The target is a plasmid stabilization protein from Alphaproteobacteria.

Target sequence: MKTVEIKQRAMDDLREISDYIARDDPSQAESYIAELLKRIAWVGDNPLLYRVRLRWKYDLRIAHHGRYQIVYRADDVSVVILRVAHSSRDLNALLEEIE

Starting antibody Fv, numbered sequentially along each chain: VH: QVQLQQSGAELVKPGASVKLSCKASGYTFIGYEMYWVKQRPGQGLEWIGEIYPVNGETNFNEKFKSKATLTVDKSSSTAYMQLSSLTSEDSAVYYCTRMGYRHYWGQGTLVTVSA VL: DIQMTQSPASLSVSVGETVTITCRASENIYKLLAWYQQKQGKSPQLLVYAASNLADGVPSRFSGSGSGTQYSLKINSLQSEDFGSYYCQHSDENTVTFGGGTKLEIK

All structures and outcomes here are computed predictions, and binding has not been measured.

How does the starting design respond to heavy R102L and light Y30F?

Result: The candidate scores below the start, which remains the current lead. Heavy R102 has no steady partner, while light Y30 rests against target N92. The mutations remove a charge and a hydroxyl, but the new complex is too uncertain to show which loss matters.

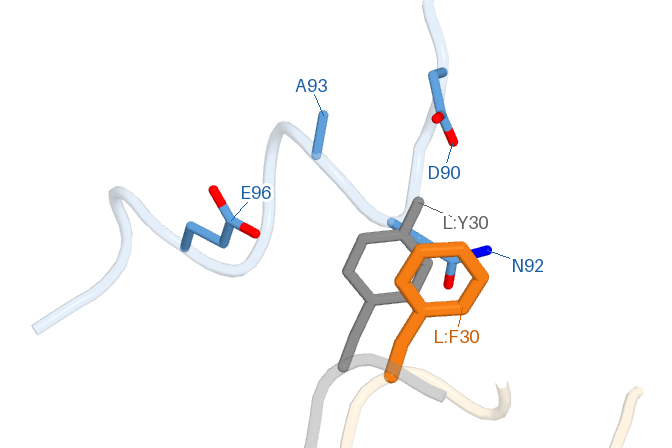
Light Y30F, with the old side chain in gray, the new one in orange, and target D90, N92, A93 and E96 in blue. Throughout, dashed lines are the polar contacts of just the one model drawn; the discussion ignores those that don't recur across predictions.

What happens with light Y30L and light S91R?

Result: Predicted binding is far worse. In the current lead, light Y30 touches target N92 and light S91 hydrogen-bonds to target R55. The candidate cannot be placed reliably, though a bulky, positive arginine beside target R55 is a plausible source of trouble.

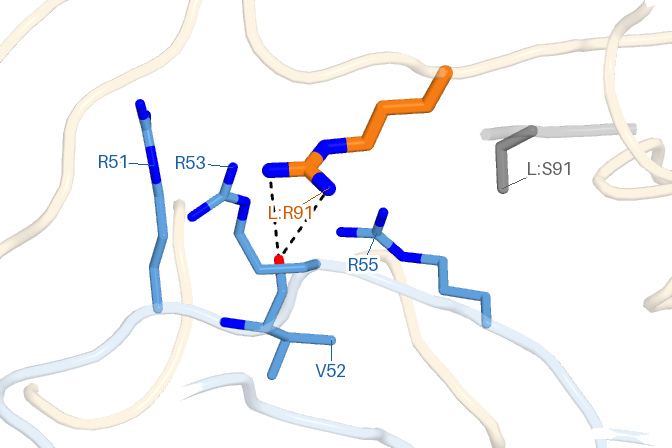
Light S91R with target R51, V52, R53 and R55.

What is the effect of heavy E33Q with heavy M99L?

Result: The modelled interface improves, and this becomes the current lead. Heavy E33 in CDR-H1 only grazes the target, whereas the glutamine lies against target R51 and V52 and hydrogen-bonds to the V52 backbone. Heavy Y32 also gains contact with target V52, although heavy Y35 stops packing against target R55.

An amide can donate a hydrogen bond where a carboxylate cannot, which may suit this stretch of backbone. Heavy L99, like the methionine, only brushes target R55, but neither mutation can be credited alone.

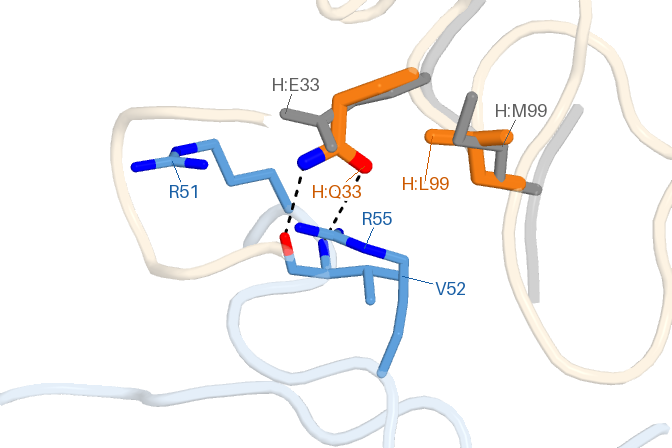
Heavy E33Q and M99L with target R51, V52 and R55.

How do heavy Q33E and light Y30N fare together?

Result: The predicted effect is negative, so neither is kept. Heavy E33 forms a salt bridge with target R51 but lets go of target V52. Light Y30, which in the current lead hydrogen-bonds to target D90 and covers target N92 and A93, becomes a shorter residue that reaches only N92. The salt bridge apparently does not repay these losses.

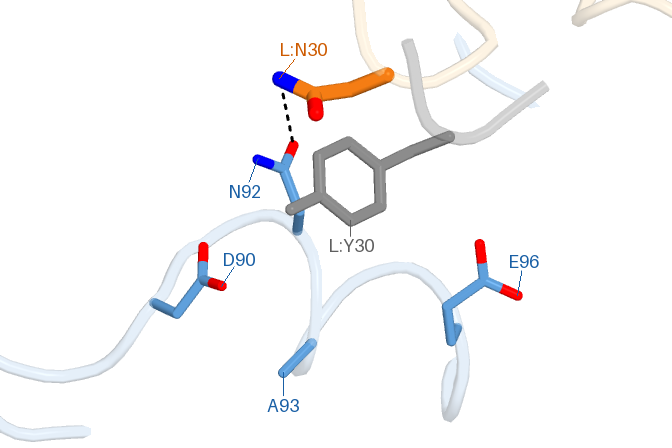
Light Y30N with target D90, N92, A93 and E96.

What about heavy Q33Y with heavy N59K?

Result: This candidate scores far below the current lead. No dependable binding geometry emerges. Tyrosine may be too large for the place where heavy Q33 meets target V52, and lysine adds positive charge at a position that skims target R51.

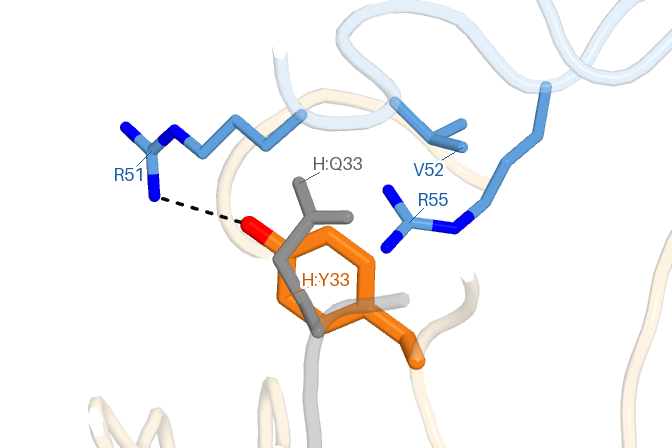
Heavy Q33Y with target R51, V52 and R55.

What follows from heavy Q33A and heavy Y101W?

Result: The antibody is predicted to bind far worse. Its placement is uncertain, leaving only the old contacts as clues. Alanine cannot make a side-chain hydrogen bond to target V52, and tryptophan may not fit where heavy Y101 in CDR-H3 lies against target Y58 and D59.

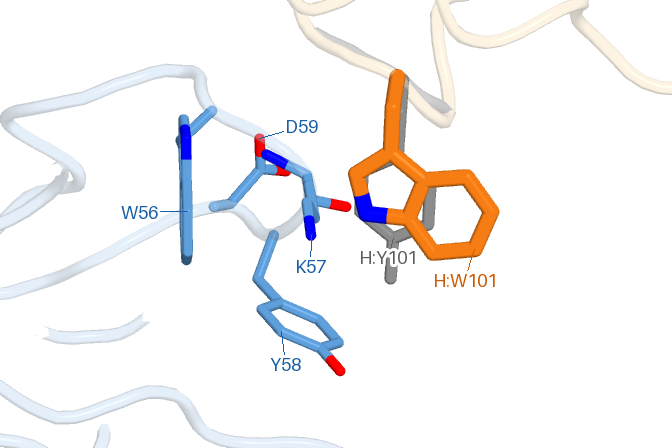
Heavy Y101W with target W56, K57, Y58 and D59.

How does a candidate with light N53D and light D92N compare?

Result: It scores above the current lead and replaces it. Light position 53 still only grazes target K57, light position 92 keeps its backbone hydrogen bond to target R55, and heavy Q33 loses its packing against target R51. These contacts do not explain the gain.

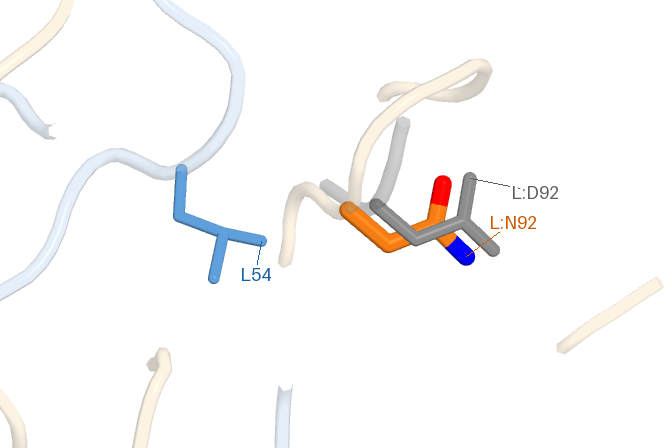
Light D92N with target L54.

What do heavy G31Y and light S91W do?

Result: The modelled interface deteriorates, and the current lead stands. Heavy Y31 keeps the backbone hydrogen bond to target R61, touches target L48 and hydrogen-bonds to target D76. Light W91 leans on target R55, but that arginine loses its hydrogen bonds to light positions 91 and 92. Covering a charge while removing its polar partners may cost more than the added contacts return.

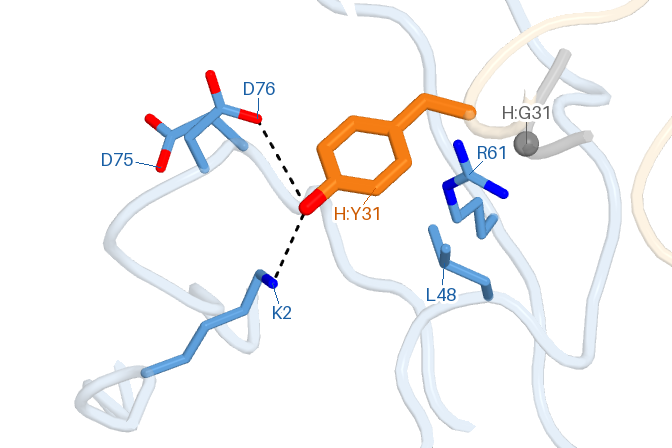
Heavy G31Y with target L48, R61, D75 and D76.

What is predicted for heavy Y52N with heavy E57L?

Result: The predicted effect is strongly negative. Heavy Y52 in CDR-H2 packs against target Y50 and R51 and hydrogen-bonds to target R61 and the backbone of L48 and Y50, while heavy E57 has only a glancing contact with target R51. Asparagine is probably too short to replace the tyrosine, although there is no trustworthy structure to confirm this.

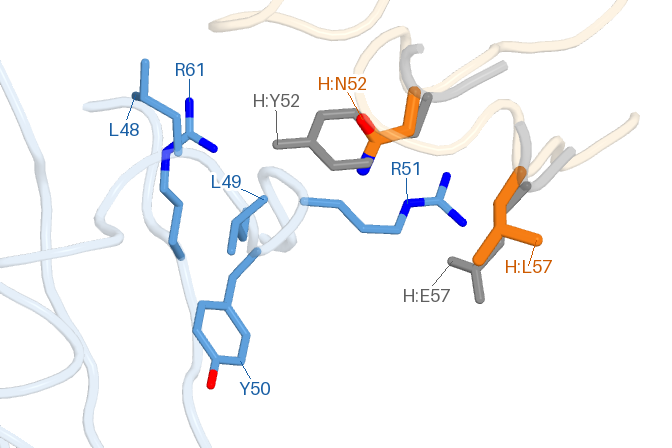
Heavy Y52N and E57L with target L48, Y50, R51 and R61.

What if the mutations are heavy Y101H and light Y49H?

Result: Binding is predicted to be worse. Heavy H101 stays against target Y58, adds packing and a hydrogen bond with target K57, and trades packing against target D59 for a backbone hydrogen bond. Light H49, in the framework, touches target K57 as the tyrosine does. The smaller rings may cover this surface less well, but the contacts give no clear cause.

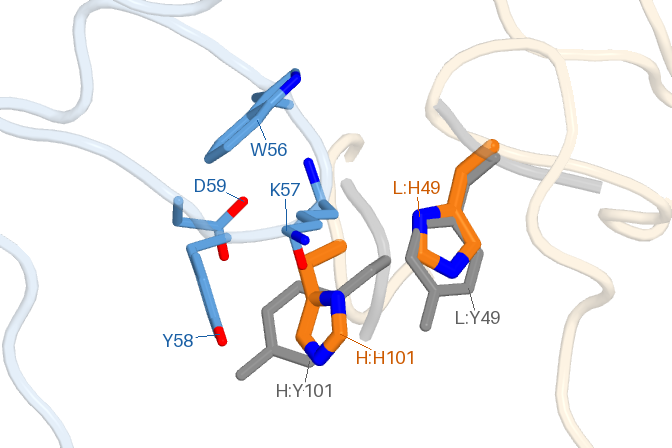
Heavy Y101H and light Y49H with target W56, K57, Y58 and D59.

Where do heavy Y35D and light D53Q take the design?

Result: The candidate is predicted to bind better, and both mutations carry forward. The hydrogen bond from heavy Y35 to target R55 becomes a salt bridge from the aspartate. That arginine also gains a salt bridge with heavy E50 and packing from heavy L99, while giving up its hydrogen bonds to light S91 and N92.

Light position 53 remains at the fringe of target K57. An acidic pocket for target R55 is therefore the likelier explanation, though heavy Y35D is not tested alone.

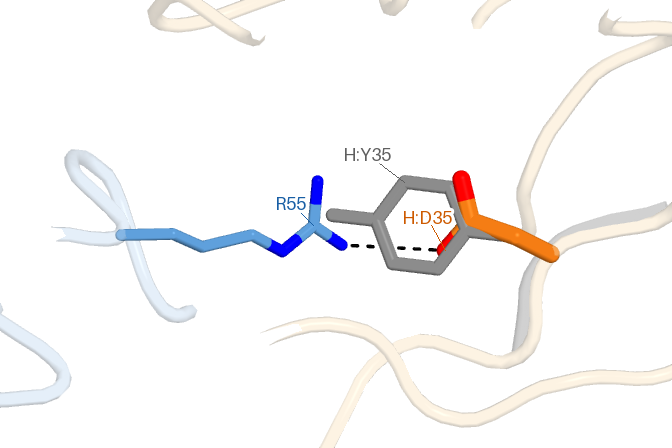
Heavy Y35D with target R55.

How does the design respond to heavy Y52E and light K31F?

Result: The modelled interface deteriorates sharply. Heavy E52 forms a salt bridge with target R51 but lacks the tyrosine's contacts with target L48, Y50 and R61. The current lead's salt bridges from heavy E57 to target R51 and from heavy R98 to target D59 also disappear. Light position 31 hardly reaches target W56 with either residue, so suspicion falls mainly on losing the tyrosine.

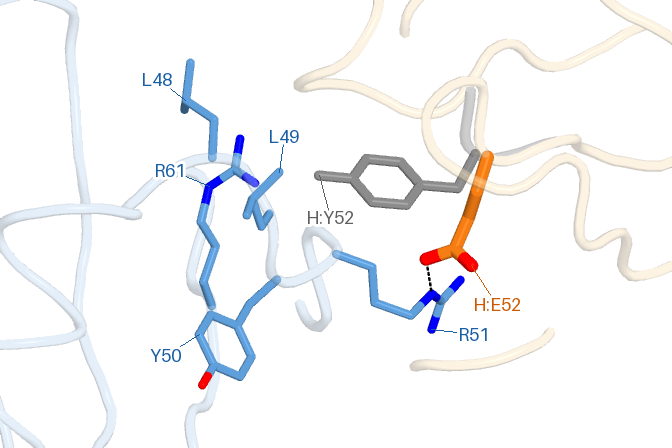
Heavy Y52E with target L48, Y50, R51 and R61.

What happens when heavy Q33E and heavy L99M restore the starting residues?

Result: The candidate scores far below the current lead. Heavy position 33 keeps its contacts with target V52, and heavy position 99 still rests on target R55, so the contacts leave the drop unexplained. One possibility is that glutamate crowds too much negative charge near heavy D35 and E50.

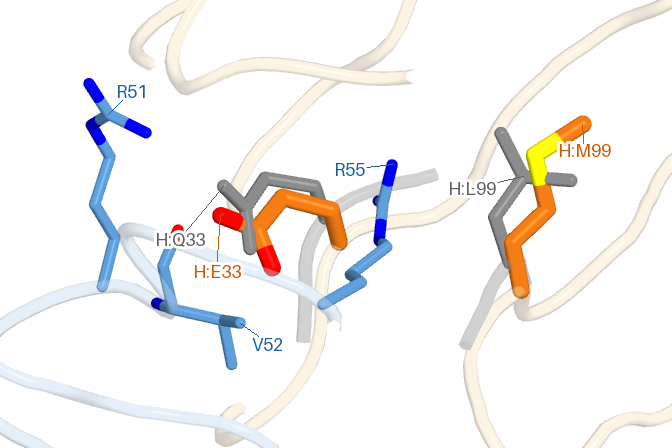
Heavy Q33E and L99M with target R51, V52 and R55.

What comes of heavy Q33L with heavy L99E?

Result: Far worse binding is predicted, and the complex cannot be modelled with confidence. Leucine has no polar group to offer the backbone of target V52. Glutamate at heavy 99 might attract target R55, but it replaces a nonpolar contact in an already acidic pocket.

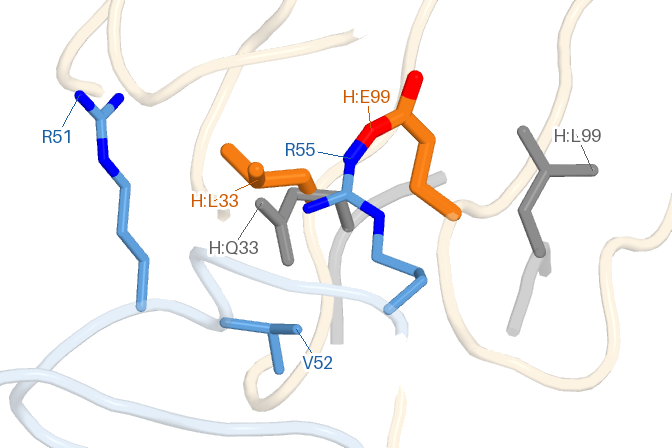
Heavy Q33L and L99E with target R51, V52 and R55.

How do heavy R102G and light Y30K fare?

Result: The predicted effect is large and negative. Light K30 still touches target N92 but loses the tyrosine's contacts with target D90 and A93. Heavy R102 only skims target D76 and the glycine makes no steady contact, yet heavy R98 loses its salt bridge to target D59, and heavy Y101 its packing against target Y58 and D59. Glycine may loosen CDR-H3, though either mutation could contribute.

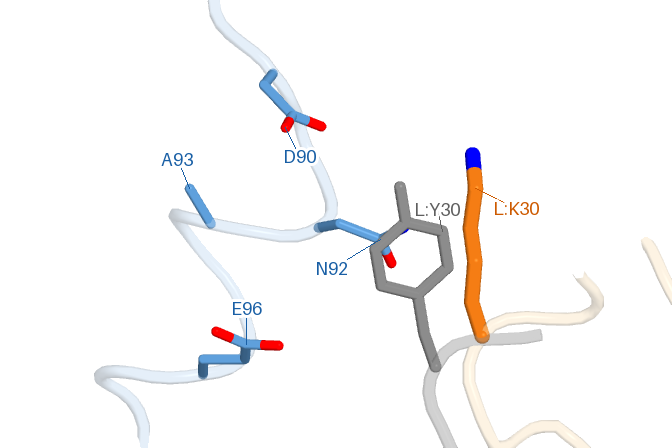
Light Y30K with target D90, N92, A93 and E96.

The best design overall carries heavy E33Q, Y35D and M99L with light N53Q and D92N. It scores far above the start, and its interface is predicted with confidence.

Final design: VH: QVQLQQSGAELVKPGASVKLSCKASGYTFIGYQMDWVKQRPGQGLEWIGEIYPVNGETNFNEKFKSKATLTVDKSSSTAYMQLSSLTSEDSAVYYCTRLGYRHYWGQGTLVTVSA VL: DIQMTQSPASLSVSVGETVTITCRASENIYKLLAWYQQKQGKSPQLLVYAASQLADGVPSRFSGSGSGTQYSLKINSLQSEDFGSYYCQHSNENTVTFGGGTKLEIK

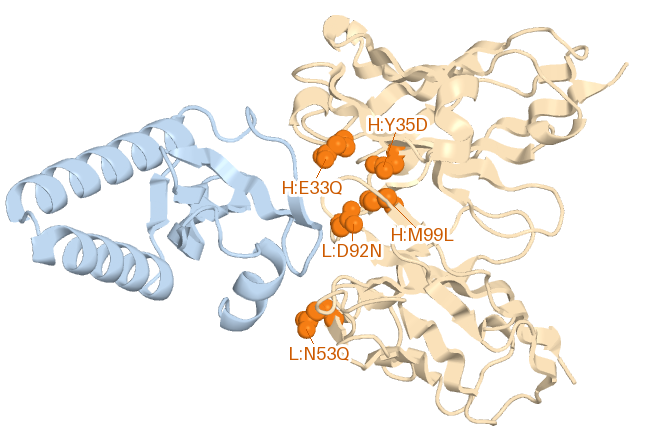
The final complex, with the target in pale blue, the binder in pale orange and the side chains that differ from the start as orange spheres.

The predictions favor a binder that meets target R55 with acidic residues at heavy 35 and 50 and a leucine at heavy 99, while a neutral glutamine at heavy 33 bonds to the backbone of target V52. Complementary charges extend across the site: heavy E57 pairs with target R51, light E93 with target R53, and heavy R98 with target D59.

They also favor tyrosines at heavy 52, against target L48, Y50, R51 and R61; at heavy 101, against target Y58 and D59; and at light 30, against target D90, N92 and A93. Light L32, Y49 and A50 supply nonpolar surface for target W56 and K57.

Because the mutations come in pairs, single-position lessons remain inferences. The predictions argue against replacing those tyrosines or heavy Q33, placing a bulky residue at light 91, or removing heavy R102. Acid is not welcome everywhere on this arginine-rich surface either: candidates that gain a salt bridge to target R51 at the expense of packing and hydrogen bonds to the target backbone are predicted to bind worse.